# Design review: a three-helix-face minibinder against a thioesterase

The target is a thioesterase, one of the enzymes that cleave thioester bonds; the chain used may be a single domain of it.

Target sequence: MKITPKRINLFMLCNLPLAFLGGVRVYSLTNAAAVVKIKHKWINQNPFKSMFWAAQGMAAEMSTGILIMNAIECSKEKVSMLVTHQEAKFFKKAIGKIMFTCAGGKEISEAIRISKETKEGQRVVLISEGKNENGVVVSSFSFEWSLKVK

The binder is a 93-residue helical minibinder.

Starting binder sequence: DNPIEELLDVHGEALDLFEFMLKINVSPKSVENAAKVYILMAYAAIYLSDNATDKQKERFKELGKRFISIAKKFAEKNGIELSSKTKEVEKLF

Here is the predicted structure of the unmutated complex.
Amino acid sequence: MKITPKRINLFMLCNLPLAFLGGVRVYSLTNAAAVVKIKHKWINQNPFKSMFWAAQGMAAEMSTGILIMNAIECSKEKVSMLVTHQEAKFFKKAIGKIMFTCAGGKEISEAIRISKETKEGQRVVLISEGKNENGVVVSSFSFEWSLKVK
Amino acid sequence: DNPIEELLDVHGEALDLFEFMLKINVSPKSVENAAKVYILMAYAAIYLSDNATDKQKERFKELGKRFISIAKKFAEKNGIELSSKTKEVEKLF
């Protein structure tokens, strides 16, 4: 079954209501990259009229997670996935529409291949950058994922 | 900052995805809680609309009619009955 933005957004509506109400939406998904959009709005605000850090975190994590899910689907393997570490840097207020991009598809596919060959877990660090409508990076998240072919 | 407009936008997005749901196989249980939340939001907007403009009220009514249409198609596809709350909202349109 092909993983598409609409299928993931429906899944989010039904199973991740915090993210959906907060405005997290998958914008695009390819084998190489995932883009998740989120617009600053009342429900995801902080008290300083910009986007709450955790709302940004949900969108950033989603961009890494869906890219992994797509790679797992393409591999036809059963693969466990788990975040083991996260950190973030905040550079500018997140106002307007923010696009979180993870372009680590190749790294994920390689980790799955190695895990299949070795029967060992693999750790991959994925970066998600949030850019505003002017192309300025407002935040950068890193997520370490543990992947293991079962 | 306009929470009512934002609620209308999220509601419309949810209905677009529920309409897409009709084109794929999903279990009634997997969408049940989301459907309950969105029907209650439509119900609340209709009855608590004193703070809504006439244009916002019209949009809530349109979204409610869309939800009822989608719910009827989903119920027929899956051989299930509409919820009592969905039937109550239908009577308001």

The site lies mostly on target helices. Its centre is greasy (L10, L13, C14, F20, L21), with basic K6 and R7 to one side, R25 on a strand, and a loop carrying K41 and W42. In the starting design, binder helix 1 supplied most of the contacts, including E6, E13, L17, F18 and F20, while helix 2 added V31, A34 and Y38. All structures and outcomes here are computed, judged at the modelled interface, and none was measured. Each mutant is compared with the parent, the best design so far.

1. The first mutant carried F20→Y and A34→P. Binder F20, on helix 1, lay against target K6, R7 and L10; A34, on helix 2, touched target L13 and C14. After both substitutions, the predicted affinity for the target was far lower, and the parent stayed. Neither new side chain was placed reliably. Proline is a poor fit inside a helix, which may have disturbed helix 2, but the tyrosine cannot be cleared.

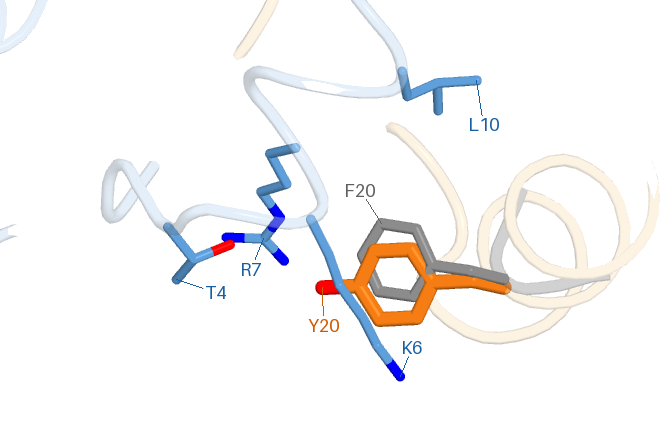
F20→Y in the binder, with target residues T4, K6, R7 and L10; the old side chain is gray, the new one orange and the target blue. In every panel, a dashed line is a polar contact in that particular model; the text goes by what most predictions agree on, which may be fewer bonds.

2. I39→T (helix 2) and K73→S (helix 3) changed two residues with no steady contact with the target. Together they produced much looser predicted binding than the parent, which was kept. The new residues made no contact either. Elsewhere, binder F18 lost target L13, F20 lost R7 and A34 lost C14. Threonine is more polar than isoleucine, so a weakened binder core is possible, though the contacts do not prove it.

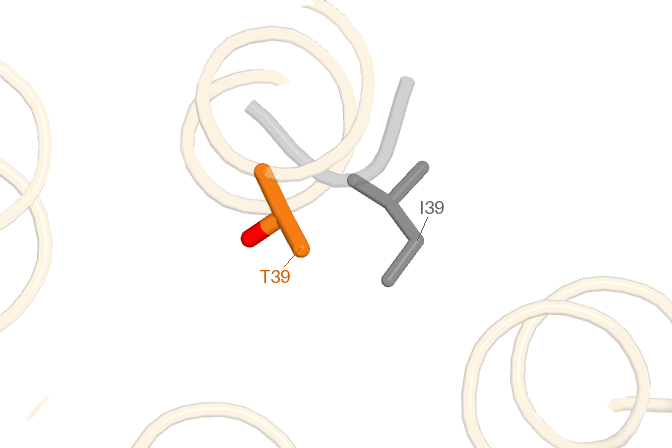
I39→T in the binder, where no target residue is close enough to be drawn.

3. D1→V altered the N-terminal loop, where D1 touched target W42, and V31→L altered helix 2, where V31 touched target C14. Carrying both, the complex appeared less stable than the parent in the prediction, so the parent remained. V1 reached K41 as well as W42, but L31 had no steady contact, and A34 and Y38 lost theirs. The bulkier leucine perhaps fitted poorly beside C14. Losing D1's negative charge near K41 may also have mattered.

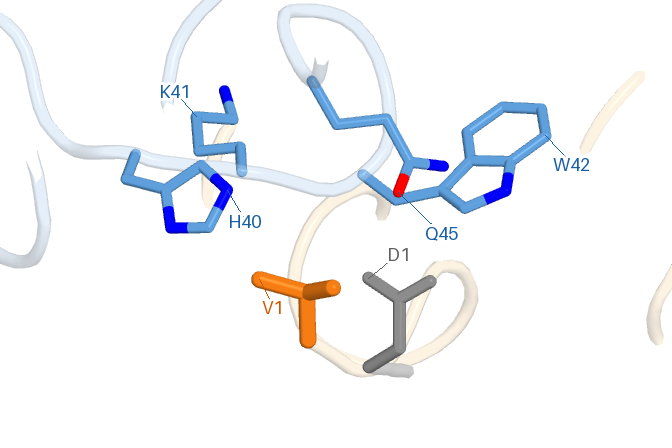
D1→V in the binder, with target residues H40, K41, W42 and Q45.

4. E6→Q and Y38→F came next. E6, on helix 1, lay against target K41 and W42, and its side chain hydrogen-bonded to the backbone of W42; Y38, on helix 2, touched L13. Affinity was predicted to be lower than the parent's, and the parent stood. Q6 kept the hydrogen bond but lost its packing against W42, while F38 gained target F20 and L21. A likely cost was the negative charge facing K41, which glutamine lacks.

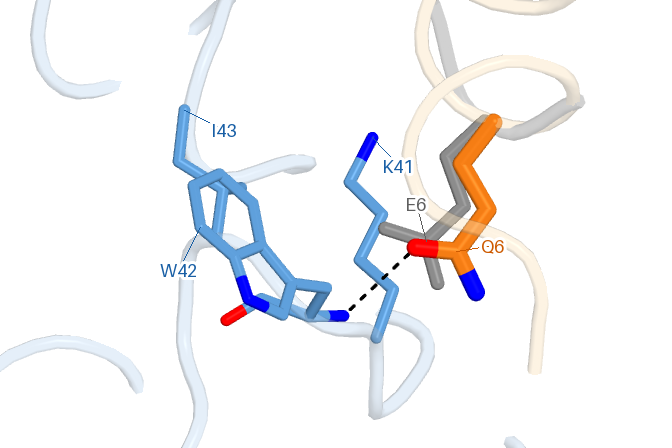
E6→Q in the binder, with target residues K41, W42 and I43.

5. E6→D shortened the acid beside target K41 and W42, and F20→S replaced the aromatic ring over target K6, R7 and L10. In the model, the pair gave much looser binding than the parent, which was retained. Neither new side chain had a dependable position. Serine is far smaller and more polar than phenylalanine, so lost hydrophobic contact is a reasonable inference; the share due to aspartate is unknown.

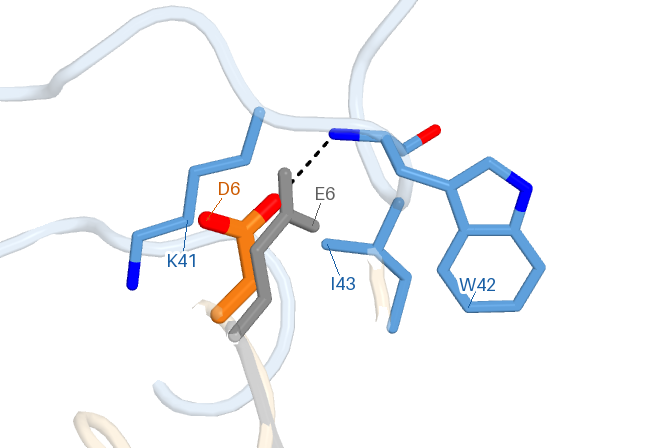
E6→D in the binder, with target residues K41, W42 and I43.

6. A14→W put a large ring where a small helix 1 alanine had met target L13 and F20. F20→E put an acid where the binder's phenylalanine had covered target K6, R7 and L10. The complex was predicted to be far less stable than the parent, and the parent was unchanged. Both new side chains were poorly resolved. Tryptophan may simply be too big for the space alanine filled, and the nearby basic residues evidently did not rescue the pair through glutamate.

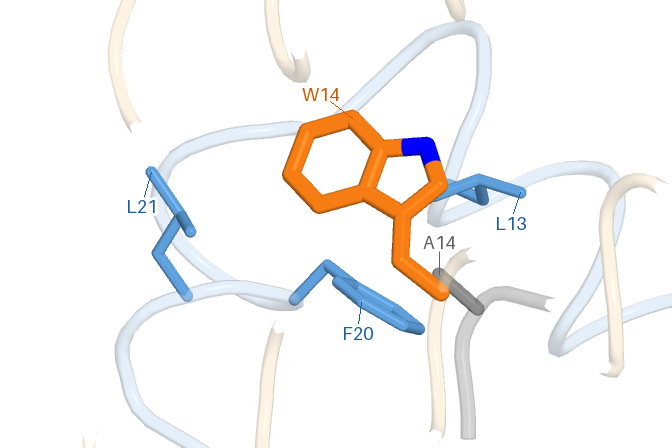
A14→W in the binder, with target residues L13, F20 and L21.

7. D1→T removed the acid touching target W42, and A34→R replaced the small residue against target L13 and C14. With both in place, predicted affinity was far lower, leaving the parent in force. Neither replacement settled into a trustworthy position. Arginine is long and charged, a doubtful match for a close, largely nonpolar contact, although D1→T may have contributed.

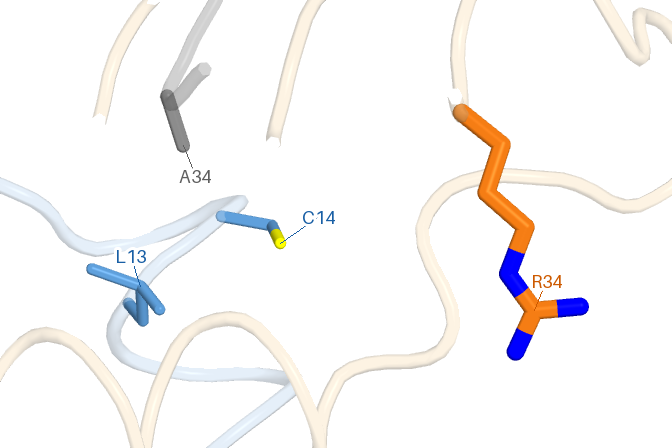
A34→R in the binder, laid onto the earlier design's pose, with target residues L13 and C14.

8. E6→Q returned, now with Y38→P. As before, E6 met target K41 and W42, and Y38 met L13. Binding was modelled as much looser than the parent's, and the parent was kept. Q6 again held the W42 backbone hydrogen bond, while P38 lost contact with the target. Because the mutant with E6→Q and Y38→F fell less far from the same parent, proline looks worse than phenylalanine at position 38, probably because it disrupts the helix.

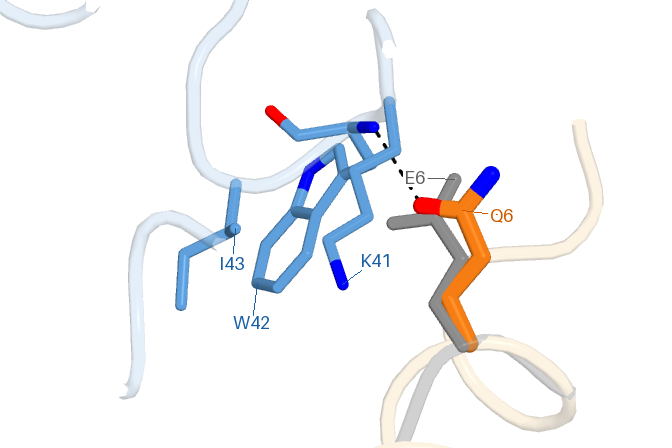
E6→Q in the binder, with target residues K41, W42 and I43.

9. E6→K reversed the charge beside target K41, and F18→L replaced the helix 1 ring that touched target L13. The mutant complex was predicted to be far less stable than the parent, which carried on. Neither new side chain was modelled with confidence. Lysine facing lysine should repel, a plausible cause, but the change at F18 was not tested apart from it.

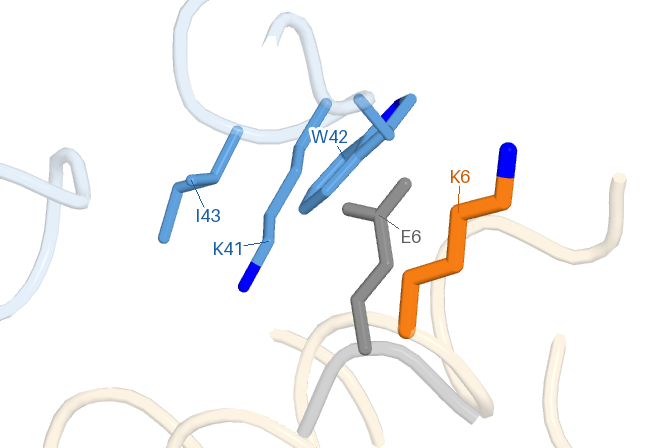
E6→K in the binder, with target residues K41, W42 and I43.

10. G12→L changed a helix 1 residue with no steady contact with the target, and A34→G trimmed the helix 2 residue against target L13 and C14. After these substitutions, the predicted affinity was higher, and the double mutant became the parent. L12 still made no contact and G34 only grazed C14, but N33 now met C14, and V37 reached L13 and L21. The smaller glycine may have let the helix sit differently; how much leucine helped is unresolved.

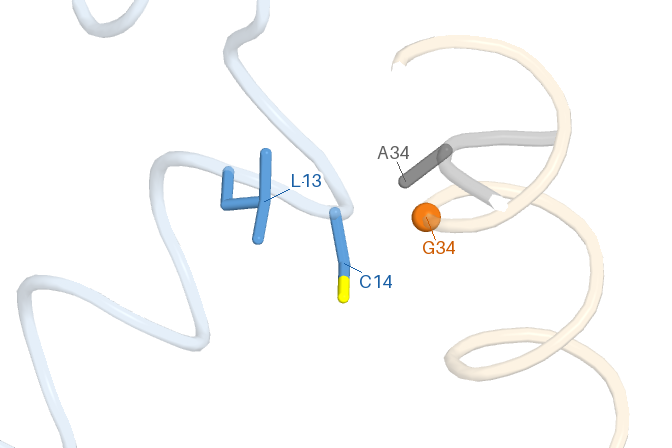
A34→G in the binder, with target residues L13 and C14.

11. On this new parent, S30→T and V37→N were made in helix 2. S30 had brushed target C14 and N15; V37 had lain against L13, P17 and L21. The pair produced looser predicted binding, so the parent stayed. T30 touched C14. N37 formed a side-chain hydrogen bond to the backbone of L13 and kept P17, but lost its contact with L21. Polar asparagine probably suits this greasy patch less well than valine.

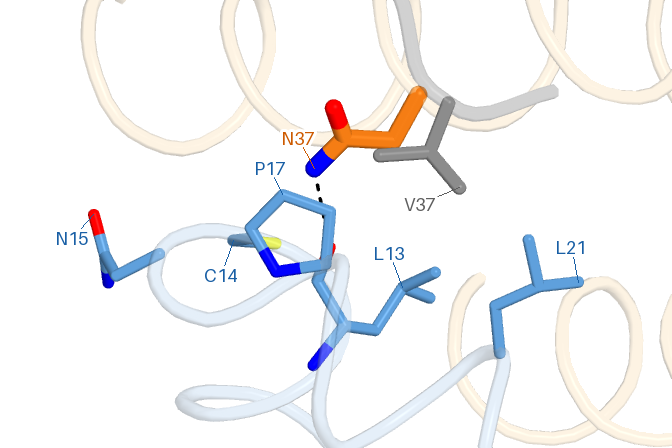
V37→N in the binder, with target residues L13, C14, N15, P17 and L21.

12. E13→D shortened the acid that formed a salt bridge with target R25, and F18→A cut back the ring against target L13. The complex was predicted to be less stable than the parent, which was retained. D13 kept the salt bridge, whereas A18 had no steady contact. The lost hydrophobic surface at F18 is therefore the likelier cause, though the two changes were never separated.

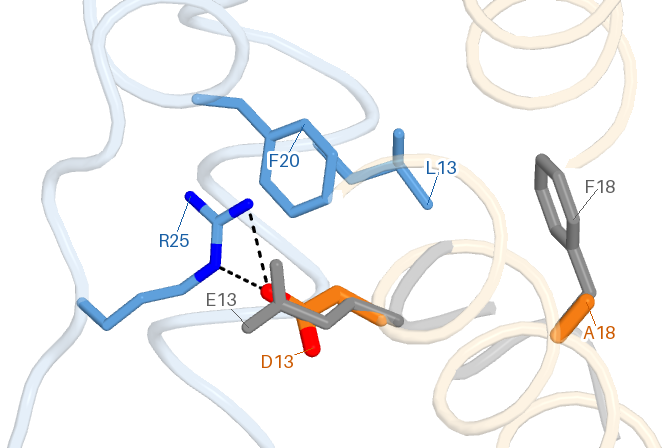
E13→D and F18→A in the binder, with target residues L13, F20 and R25.

13. E6→K was tried again, now with M41→F. E6 still met target K41 and W42, and the binder's M41, on helix 2, touched target L21. Predicted affinity was far lower, and the parent held. Neither new side chain had a reliable pose. Charge repulsion between K6 and target K41 again fits, but the effect of phenylalanine at position 41 remains unknown.

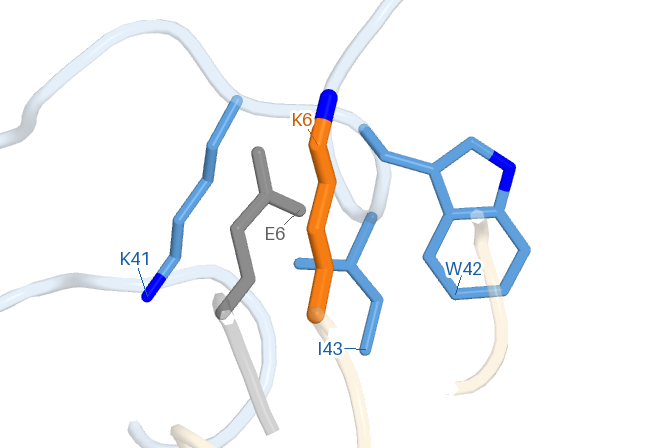
E6→K in the binder, with target residues K41, W42 and I43.

14. S84→P, on helix 4, and F93→Y, at the C-terminal end, both lay away from the target. Together they gave tighter predicted binding than the parent, and this mutant became the new parent. Neither new residue touched the target; the one contact gained was between V31 and C14. The contacts do not explain how such distant changes helped.

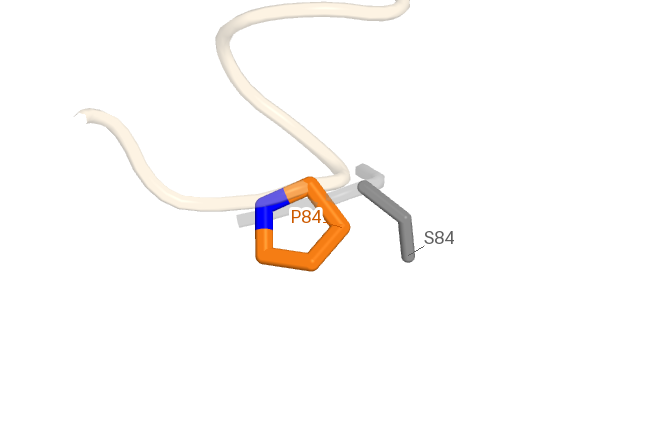
S84→P in the binder, where no target residue is close enough to be drawn.

15. S30→T and V37→N were repeated on the new parent, where S30 grazed target C14 and N15 and V37 met L13 and L21. The complex was predicted to be far less stable than the parent, which was kept. N37 again bonded to the L13 backbone and touched P17, and N33 gained a hydrogen bond to N15, but L21 and V31's contact with C14 were lost. Added polar bonds apparently did not repay the lost greasy contact.

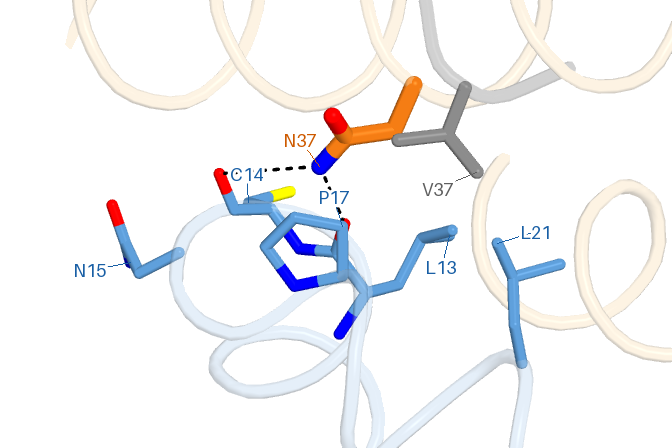
V37→N in the binder, with target residues L13, C14, N15, P17 and L21.

16. A14→P changed the helix 1 residue against target F20, and V37→A shortened the helix 2 residue against L13 and L21. After both, affinity was predicted to be far lower, and the parent remained. Neither position was modelled dependably. A proline within helix 1 could well disturb its shape, while alanine offers less surface than valine; the pair leaves their shares open.

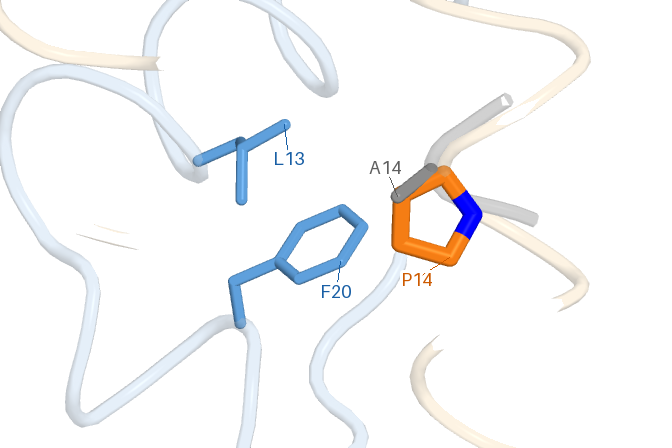
A14→P in the binder, with target residues L13 and F20.

17. F18→V trimmed the ring against target L13, and I24→D replaced a loop isoleucine that touched target R7. The model gave much looser binding than the parent, so the parent was not replaced. D24 formed a salt bridge with R7, yet V18 scarcely reached L13 and V31 lost C14. The new charge pair evidently did not offset the other changes, of which the smaller side chain at position 18 is one likely cost.

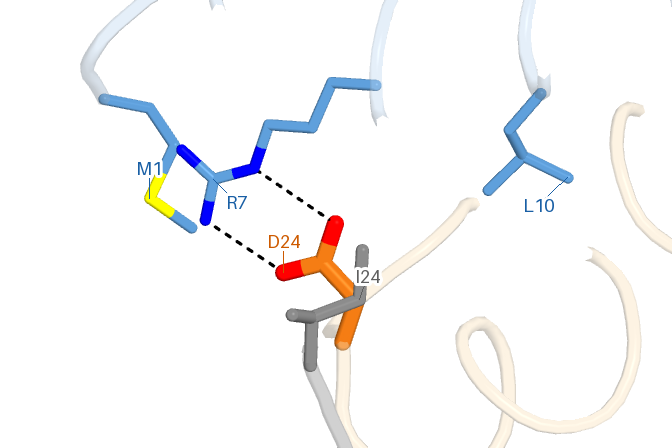
I24→D in the binder, with target residues M1, R7 and L10.

The best design was therefore the mutant from trial 14, carrying G12→L, A34→G, S84→P and F93→Y. Its predicted binding was far stronger than that of the starting design, and its interface was modelled with confidence.

Final binder sequence: DNPIEELLDVHLEALDLFEFMLKINVSPKSVENGAKVYILMAYAAIYLSDNATDKQKERFKELGKRFISIAKKFAEKNGIELSPKTKEVEKLY

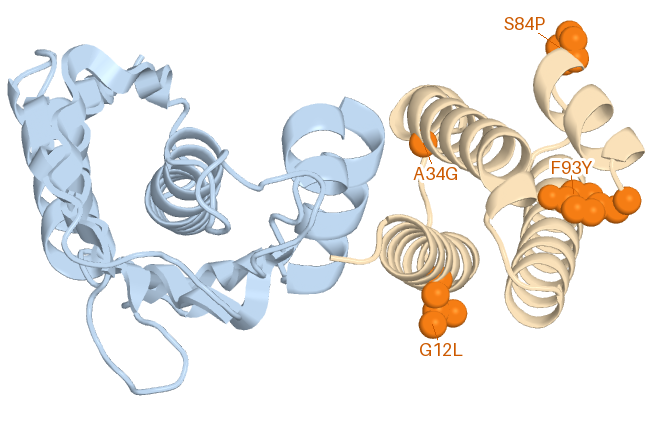
The whole final complex, with the target pale blue, the binder pale orange and the side chains that differ from the start shown as orange spheres.

**What this target wants from a binder.** The predictions favor a greasy core flanked by acids. On helix 1, phenylalanine at binder F18 and F20 served best: every replacement tried, whether smaller, polar or charged, came in a losing pair. E6 should stay glutamate, since it faces target K41 and W42, and glutamine, aspartate and lysine all accompanied losses. E13 pairs with target R25; aspartate kept that bridge, so its own cost is unclear. A14 is best left small, with tryptophan and proline both avoided.

On helix 2, V37 should stay hydrophobic against target L13 and L21, as asparagine lost twice and alanine once. Position 34 favors glycine over the original alanine, with some doubt because G12→L came with it; proline and arginine there accompanied large losses. V31 is best kept as valine beside C14, on the evidence of one paired trial. Proline is best kept out of the contacting helices, while S84→P shows that it can be tolerated away from the target. Nearly every substitution was tested in a pair, so single changes at these positions would be the most useful next check.